# Recognizing a TonB C-Terminal Domain with an Antibody Fv: A Case Study

The target is a TonB C-terminal domain-containing protein from Alloalcanivorax. TonB proteins help Gram-negative bacteria pass energy from the inner membrane to transporters in the outer membrane.

Target sequence: MLSQTGTAQQNVPSHWASYARLVSNQFQAWLSDDSQPDGERLLNWVGAGFAPPSIVVRVWIAADGRIQKIESESLGDPVMDDTLQQVLSARPLAEPPPRDMRQPLILRLGLEALDEPAGEQD

The binder is an antibody Fv, a paired VH and VL.

Starting design: VH: QVQLKESGPGILQPSQTLSLTCSFSGFSLDTDYVIYSWIRQPSGKGLEWLAHIFWNGYARYNPSLKSRLKISKDTSNNQVFLKITSVDTADTATYYCVQIRDWYWGQGTSVTVSS VL: DIVLTQSPGSLAVSLGQRATISCRASESRGRRAMQQIHWYQQKPGQPPKLLIYRADELQSGIPDRFSGSGSRTDFTLTINPVEADDVATYYCQQLVKLPQTFGAGTKLEIK

Co-folded model of the target and the binder:
């Protein structure tokens, strides 16, 4: 998502919006990865309700898909903010940005989707 | 130096609205990105989390009490507020304001709901 | 809601001895069960004071005779050696899932 969620029409090319969804999905997958201690710690922070439902993230992306810079709203804790930076910057994106895309890419990154309901038995 | 101080009415009657204020110093909601929480301790019982509020005004509530609770803030005056509507004697407790990042607790304010 | 069961409800310990307080959670989450367990000390007329955060991290300014351990659903606060100033009620708190919940408390006395 380049600016906001919901039903509002955006005046951006559809291929920019498609790339924003790709990046958002990759970030969600990376944040949901609880196989590493830092990732699990971040998931616990979100699950405890200490993070807002979403944060705005500004992303500068190199032509080869490497993350150059990320600016984000705070998670309310300097250690968690650093963890977020590390998780989101650790890997290149699967695809480079469109050559015509305006940067930074501005995303509203949803955090509530990272948590699962407790107490359910499978 | 971080300080939190709660204030409230002391005594209420059933059906009234309880209004609580947390005044704090030593940091700012805008620049320090902290969460403030309200936790109460009913007489002779344990601690109960009520709500917390983020620097941007988003709030989370204990679902068992959500219909009666409203948390809000006044960033320019370094204050956080809690309202509890339709109080009854079960709302008699000491109410604490808690700053989440460093887990500082205020001294608490005692509230008695009596008929 | 996650229920925290503390045991014992009260205990009496001689000065210089070890006190052990248990907190058991009704459920756990993820590969690393409930690392967000906090331990508090509360004296009459005072607010709770944080002793241990994240199950085993000692809060700044708290003597190292307080320690925390445990994982998944079973957590322990240890006070060793017990001193006269430790007469208080101790609470555990979970911060893994909303609503935040607390144990019912354990009263520590000197015998």
């Amino acid at each position: 998502m380049l600016s906001q969620t919901g039903t509002a029409q955006q005046n951006v090319p559809s291929h920019w919006a498609s790339y924003a969804r790709l990046v958002s999905n990759q970030f969600q997958a990376w944040l949901s990865d609880d196989s590493q201690p830092d990732g699990e710690r971040l998931l616990n922070w979100v699950g405890a309700g200490f993070a807002p439902p979403s944060i705005v993230v500004r992303v500068w992306i190199a032509a080869d898909g490497r993350i150059q810079k990320i600016e984000s709203e705070s998670l309310g804790d300097p250690v968690m903010d650093d963890t977020l930076q590390q998780v989101l910057s650790a890997r290149p994106l699967a695809e480079p940005p469109p050559r015509d895309m305006r940067q930074p890419l501005i995303l509203r990154l949803g955090l509530e989707a990272l948590d699962e309901p407790a107490g359910e038995q499978d | 130096q971080v300080q939190l101080k709660e204030s409230g009415p002391g005594i209420l009657q059933p059906s009234q609205t309880l209004s609580l204020t947390c005044s704090f110093s030593g940091f700012s909601l805008d620049t320090d990105y902290v969460i403030y929480s309200w936790i109460r301790q009913p007489s002779g019982k344990g601690l109960e989390w009520l709500a917390h509020i983020f620097w941007n005004g988003y709030a989370r509530y204990n679902p068992s009490l959500k219909s009666r609770l409203k948390i809000s803030k006044d960033t320019s005056n370094n204050q956080v507020f809690l309202k509890i509507t339709s109080v009854d004697t079960a709302d008699t407790a000491t109410y604490y304001c808690v700053q989440i990042r460093d887990w500082y607790w205020g001294q608490g304010t005692s509230v008695t709901v009596s008929s | 809601d996650i229920v925290l069961t503390q045991s014992p409800g009260s205990l009496a310990v001689s000065l210089g001895q070890r006190a052990t307080i248990s907190c058991r959670a009704s459920e756990s989450r993820g590969r690393r069960a409930m690392q967000q367990i906090h331990w508090y000390q509360q004296k009459p007329g005072q607010p709770p004071k944080l002793l241990i955060y994240r199950a085993d991290e000692l809060q700044s300014g708290i003597p190292d005779r307080f320690s925390g351990s445990g994982s998944r659903t079973d957590f322990t606060l240890t006070i060793n050696p017990v001193e006269a100033d430790d007469v208080a009620t101790y609470y555990c708190q979970q911060l893994v899932k909303l609503p935040q919940t607390f144990g019912a408390g354990t009263k520590l006395e000197i015998k």

Residues are numbered sequentially along each chain, not by an antibody scheme. Structures and outcomes alike are computed, not measured: the effect of each mutation is inferred from how a structure prediction model rates the interface.

In the starting design, both chains meet the target's Phe50. Ile35, His52, Phe54, Ile100 and Trp103 of VH pack against it, as does Leu95 of VL. Nearby, VH Trp55 covers target Pro52, Ser74, Leu75 and Gly76, while VH Tyr58 rests on Pro53. VH Arg60 hydrogen-bonds to the backbone of Gly49 and Ala51 and forms a salt bridge with Glu112. On the VL side, Arg29 and Arg31 pair with target Asp115 and Asp34, Leu98 packs against Ala48 and Gly49, and Arg54 lies close to Arg41, a residue of like charge.

Each design below alters the best design so far, which is replaced only when a variant is predicted to bind better.

## 1. VL K97R

The binder is changed by VL K97R. What follows for predicted binding is essentially no net effect, and the starting design is kept. Lys97, in CDR-L3, makes only slight contact with target Gly47 and Ala48, and Arg97 does the same. The mutation preserves the positive charge at a spot with little contact to alter, which probably explains the small effect.

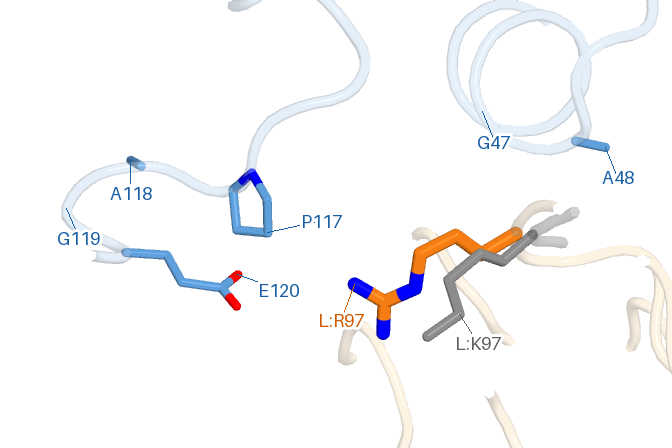
VL K97R near target residues Gly47, Ala48 and Pro117, with the old side chain in gray, the new one in orange and the target's residues in blue. These views use one predicted model apiece and draw its polar contacts as dashes; some don't hold up in repeat predictions, and the text doesn't count them.

## 2. VH H52L + R60F

Relative to the best design so far, VH H52L + R60F makes the modelled interaction with the target far weaker, so neither mutation is carried forward. Both residues sit in CDR-H2. His52 hydrogen-bonds to the backbone of target Gly49 and packs on Phe50; Arg60 bonds to the backbone of Gly49 and Ala51 and pairs with Glu112. The model finds no reliable placement for the variant, so its contacts cannot be compared. Leucine and phenylalanine side chains can supply neither the hydrogen bonds nor the charge, a likely reason for the loss, though the two mutations are not separated.

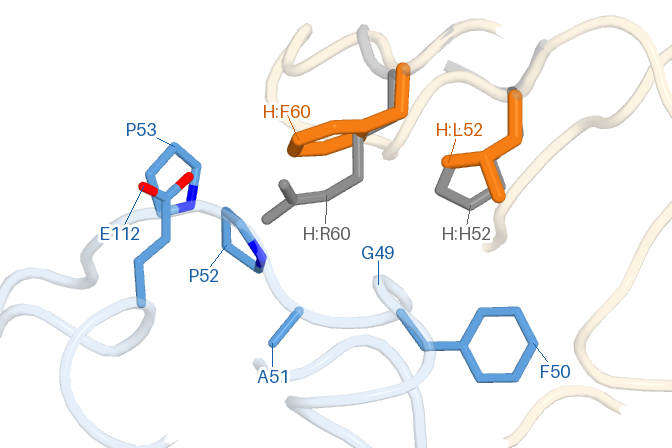
VH H52L and R60F laid onto the earlier design's pose, near target residues Gly49, Phe50 and Glu112.

## 3. VL G30R + R31K

For the VL G30R + R31K variant, the interface is predicted to bind the target better, and this becomes the best design so far. Both positions lie in CDR-L1. Gly30 has no steady contact, whereas Arg30 packs on target Leu43 and Glu116 and forms a salt bridge with Glu116. In exchange, Lys31 gives up the salt bridge that Arg31 made with Asp34. The new charge pairing at position 30 may outweigh the one lost at 31, but the mutations are tested only together.

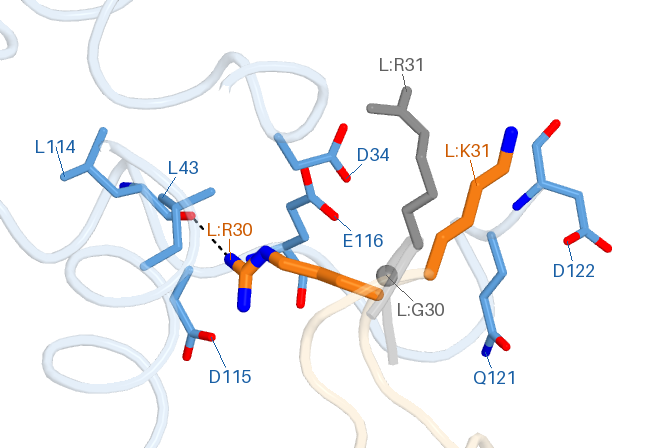
VL G30R and R31K near target residues Asp34, Leu43 and Glu116.

## 4. VH I35V + VL L95Q

With VH I35V + VL L95Q, the computed affinity of the binder for the target falls a long way, and the best design so far stays in place. Ile35, in CDR-H1, packs on target Phe50; the smaller Val35 loses that contact and only grazes Gly76. Gln95, in CDR-L3, still packs on Phe50, as Leu95 does. The whole pose shifts, and VH His52 and Trp103 also lose Phe50, while VH Arg101 gains Pro78. A smaller and a more polar side chain probably suit the aromatic Phe50 less well, but the shares of the two mutations are unknown.

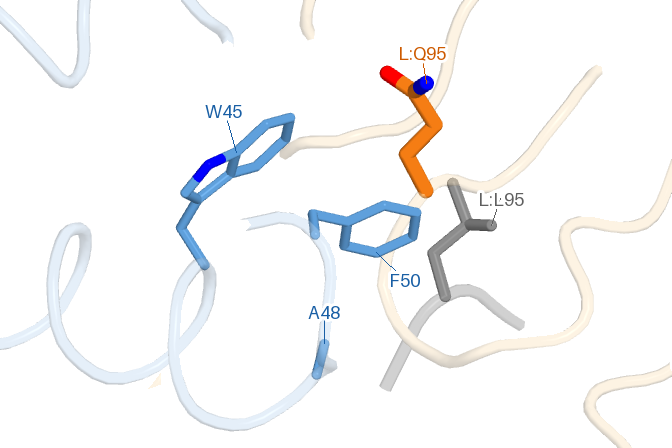
VL L95Q near target residues Trp45, Ala48 and Phe50.

## 5. VH I35L + VL K31I

Owing to VH I35L + VL K31I, the complex is expected to weaken, and the best design so far is unchanged. Leu35 keeps the packing on target Phe50. At VL position 31, neither lysine nor isoleucine makes a steady contact. The visible loss is elsewhere: VH Trp55 no longer packs on Pro52, Leu75 or Gly76. That fits the weaker prediction, but the contacts do not show which mutation causes it.

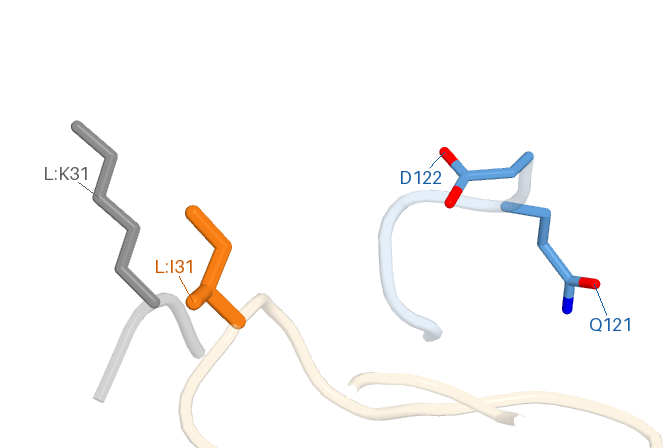
VL K31I near target residues Gln121 and Asp122.

## 6. VH F54W + R60G

The binder is changed by VH F54W + R60G. What follows for predicted binding is severe impairment, and both mutations are dropped. In CDR-H2, Phe54 packs on target Phe50, Ala51 and Pro52, beside the hydrogen bonds and the Glu112 salt bridge of Arg60. The variant has no placement the model trusts, so its new contacts remain unknown. Glycine has no side chain with which to replace arginine's polar and charged contacts, which probably contributes; the effect of the larger Trp54 cannot be told apart.

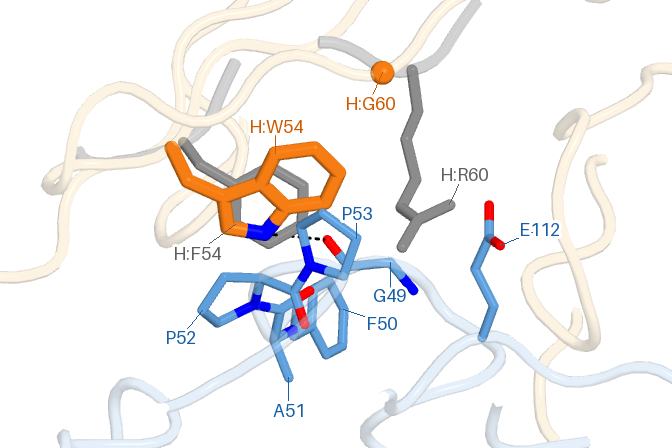
VH F54W and R60G near target residues Phe50, Pro52 and Glu112.

## 7. VH Y58S

Relative to the best design so far, VH Y58S makes the modelled interaction neither clearly stronger nor clearly weaker, and Tyr58 is retained. Tyr58, in CDR-H2, packs on target Pro53, and so does the much smaller Ser58. Around it, VH Phe54 gains Gly49 and Pro53, and Arg60 gains Pro53 but loses its contacts with Gly49; VH His52 loses its packing on Phe50. These gains and losses may roughly cancel.

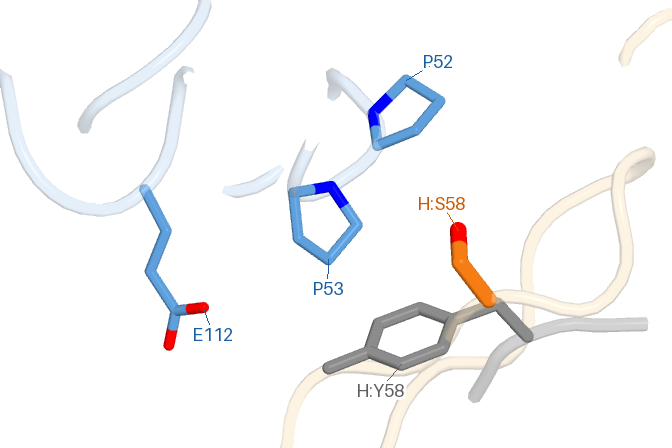
VH Y58S near target residues Pro52, Pro53 and Glu112.

## 8. VH W55S

For the VH W55S variant, the interface is predicted to bind the target far worse, and Trp55 stays. Trp55, in CDR-H2, packs on target Pro52, Leu75 and Gly76. Ser55 keeps no steady contact, and the pose shifts; a new backbone hydrogen bond between VL Arg29 and target Ala118 does not make up for it. Serine is small and polar, so it probably cannot replace the broad nonpolar surface that tryptophan offers here.

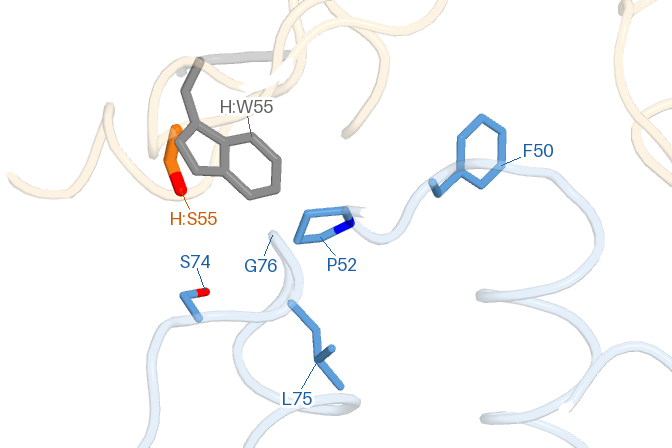
VH W55S near target residues Pro52, Leu75 and Gly76.

## 9. VL K31R + V96W

With VL K31R + V96W, the computed affinity for the target drops sharply, and the best design so far is kept. Lys31 has no steady contact; Arg31 lightly touches several target residues, among them Asp34, Leu43 and Glu116. In CDR-L3, Val96 and Trp96 alike have only slight contact with Gly47 and Ala48. The pose shifts, perhaps because the much bulkier tryptophan is hard to accommodate, but the contacts neither prove this nor separate the two mutations.

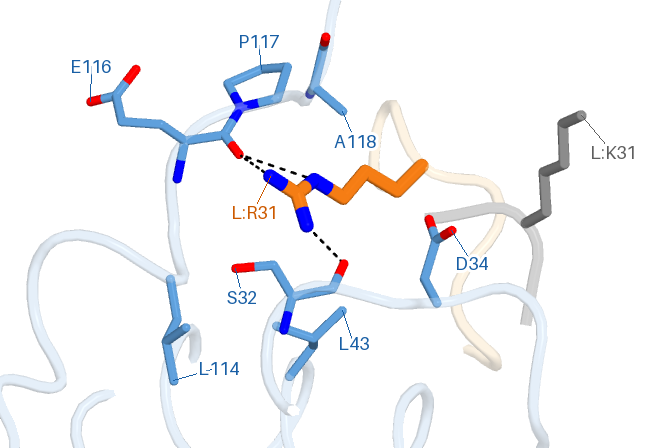
VL K31R, with the old binder laid onto the new pose, near target residues Asp34, Leu43 and Glu116.

## 10. VH I35F + VL S28R

Owing to VH I35F + VL S28R, the complex is expected to weaken greatly, and neither mutation is adopted. Phe35 still packs on target Phe50 and adds Trp45. In CDR-L1, Ser28 only brushes Gln121, whereas Arg28 forms a salt bridge with Asp122. Against these gains, VH His52 loses Phe50, and VH Trp55 loses Pro52 and Leu75. The larger Phe35 may disturb its neighbors, though the two mutations are not tested apart.

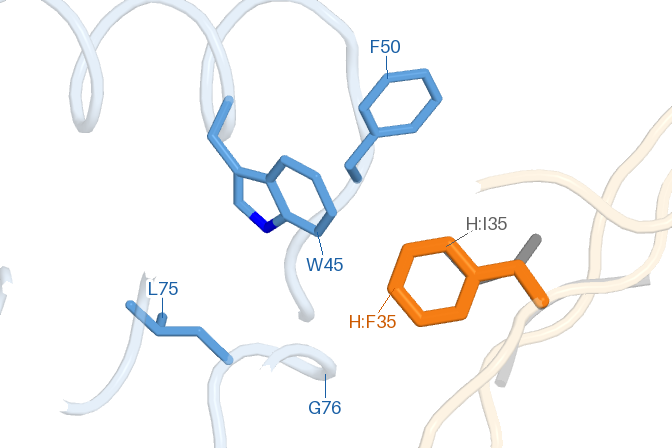
VH I35F near target residues Trp45, Phe50 and Leu75.

## 11. VL R54Y + L98E

The binder is changed by VL R54Y + L98E. What follows for predicted binding is little or no net effect, so the best design so far remains. Arg54, in CDR-L2, packs on target Arg41 despite the like charge. Tyr54 instead hydrogen-bonds to Asp77 and packs on Val79 and Met80. In CDR-L3, Glu98 keeps Ala48 but not Gly49, and shares a backbone hydrogen bond with Gly47. Meanwhile, VH Arg60 loses its hydrogen bonds to the backbone of Gly49 and Ala51. Relief from the like charge may be offset by those losses.

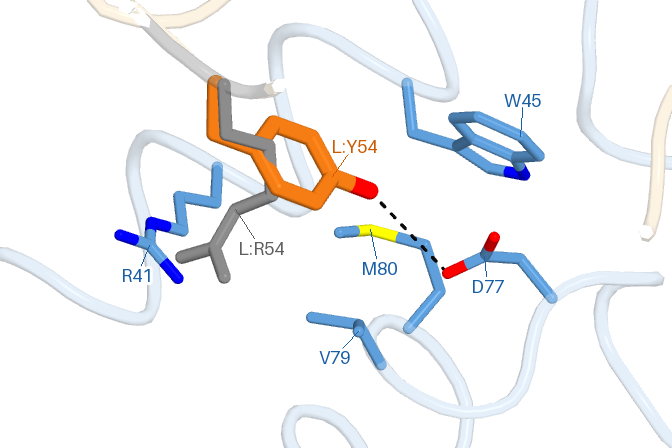
VL R54Y, with the old binder laid onto the new pose, near target residues Arg41, Asp77 and Met80.

## 12. VH W55A + VL K97R

Relative to the best design so far, VH W55A + VL K97R makes the modelled interaction far weaker, and both mutations are set aside. Trp55 packs on target Pro52, Leu75 and Gly76, while VL Lys97 has only slight contact with Gly47 and Ala118. The model offers no dependable placement for the variant. K97R alone has little effect in the starting design, so the loss of tryptophan's large surface is the likelier cause.

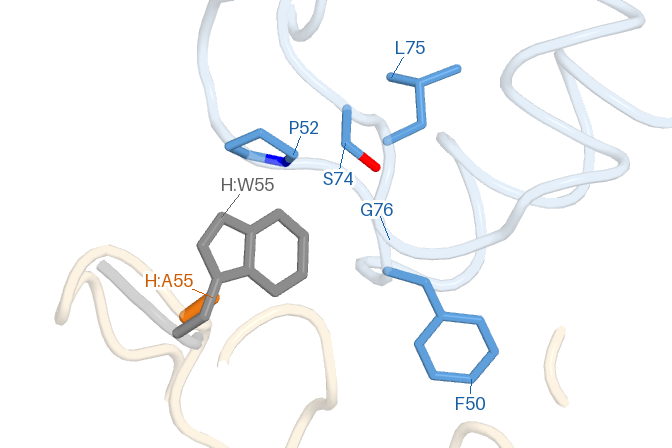
VH W55A laid onto the earlier design's pose, near target residues Pro52, Leu75 and Gly76.

## 13. VL K31Y

For the VL K31Y variant, the interface is predicted to bind the target far worse, and Lys31 is retained. Lysine has no steady contact here, while Tyr31 packs on target Glu40. VL Arg54 also moves out of its close approach to the like-charged Arg41. Neither change looks harmful in itself, so the contacts do not explain the size of the drop.

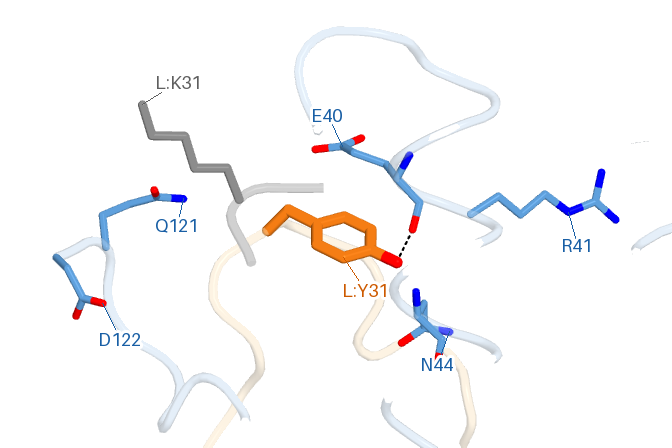
VL K31Y near target residues Glu40, Arg41 and Asn44.

## 14. VH R101T + VL K31R

With VH R101T + VL K31R, the computed affinity for the target falls steeply, and the best design so far is unchanged. Arg101, in CDR-H3, only skims target Gly76; Thr101 packs on Trp45. VL Arg31 gains a hydrogen bond to the backbone of Ser32, packing on Leu43 and Glu116, and a salt bridge with Glu116. Yet VH Trp55 loses Pro52, Leu75 and Gly76. Losing that nonpolar contact may cost more than the added polar ones return, whichever mutation is responsible.

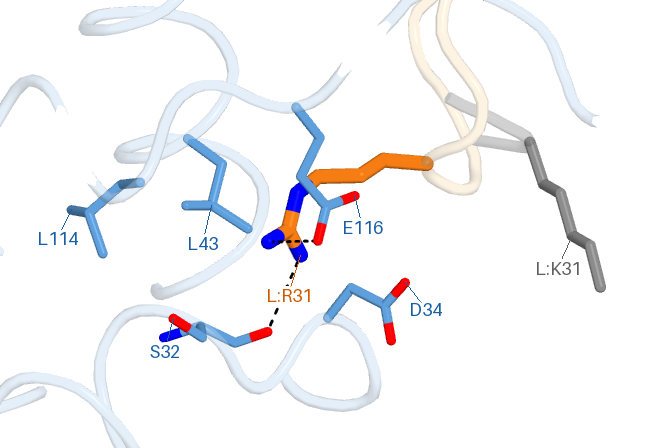
VL K31R, with the old binder laid onto the new pose, near target residues Ser32, Leu43 and Glu116.

## 15. VH F54L

Owing to VH F54L, the complex is expected to strengthen, and this variant becomes the best design so far. Phe54 packs on target Phe50, Ala51 and Pro52; Leu54 keeps Ala51 and Pro52 but gives up Phe50. Elsewhere, VH His52 gains Gly49, VL Val96 gains Asn44, and VL Leu98 gains a backbone hydrogen bond with Gly47. The smaller, still nonpolar leucine may let the surrounding contacts settle more closely.

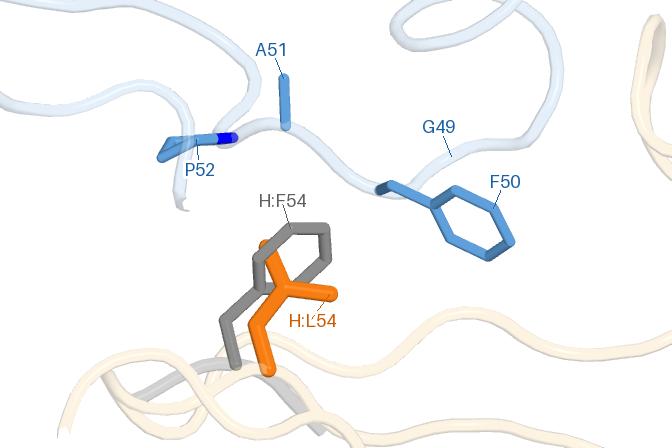
VH F54L near target residues Phe50, Ala51 and Pro52.

## The best design overall

The best design overall carries VL G30R + R31K and VH F54L, and is predicted to bind far better than the starting design.

Final design: VH: QVQLKESGPGILQPSQTLSLTCSFSGFSLDTDYVIYSWIRQPSGKGLEWLAHILWNGYARYNPSLKSRLKISKDTSNNQVFLKITSVDTADTATYYCVQIRDWYWGQGTSVTVSS VL: DIVLTQSPGSLAVSLGQRATISCRASESRRKRAMQQIHWYQQKPGQPPKLLIYRADELQSGIPDRFSGSGSRTDFTLTINPVEADDVATYYCQQLVKLPQTFGAGTKLEIK

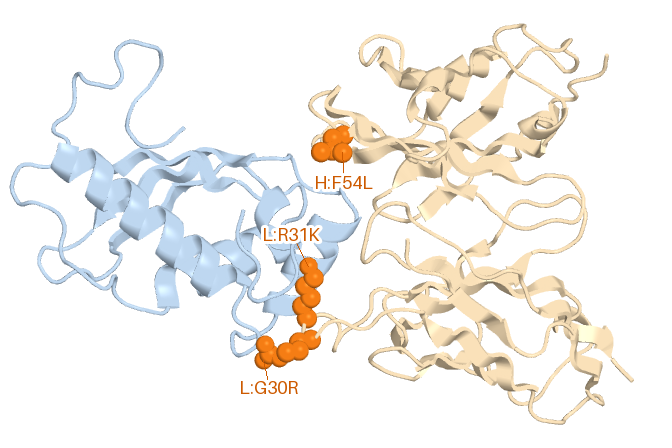
The whole final complex, with the target in pale blue, the binder in pale orange and the side chains that differ from the starting design as orange spheres.

## What this target wants from a binder

The predictions favor a nonpolar center flanked by well-placed positive charge. VH Trp55 has the clearest case: serine alone is far worse, and alanine fails alongside a mutation that is nearly neutral by itself. This position wants a large aromatic side chain over target Pro52, Leu75 and Gly76.

At VH position 35, facing Phe50, isoleucine is the safest choice. Valine, leucine and phenylalanine all appear in weaker designs, though always with a second mutation. VH position 54 favors a medium-sized nonpolar side chain: leucine improves on phenylalanine, while tryptophan is tested only beside the loss of Arg60.

VH Arg60 is best kept for its hydrogen bonds and its salt bridge with Glu112. Both designs that remove it fare far worse, but each also changes a neighbor. VH Tyr58 and VL Lys97 look more tolerant.

In CDR-L1, an arginine at position 30 can meet target Glu116, and is best paired with lysine at 31. With Arg30 in place, isoleucine, arginine and tyrosine at 31 all accompany weaker predictions; only tyrosine is tested alone, and the reason is unclear. More contacts, even a new salt bridge, do not guarantee a better design if they come at the expense of Trp55 or the packing around Phe50.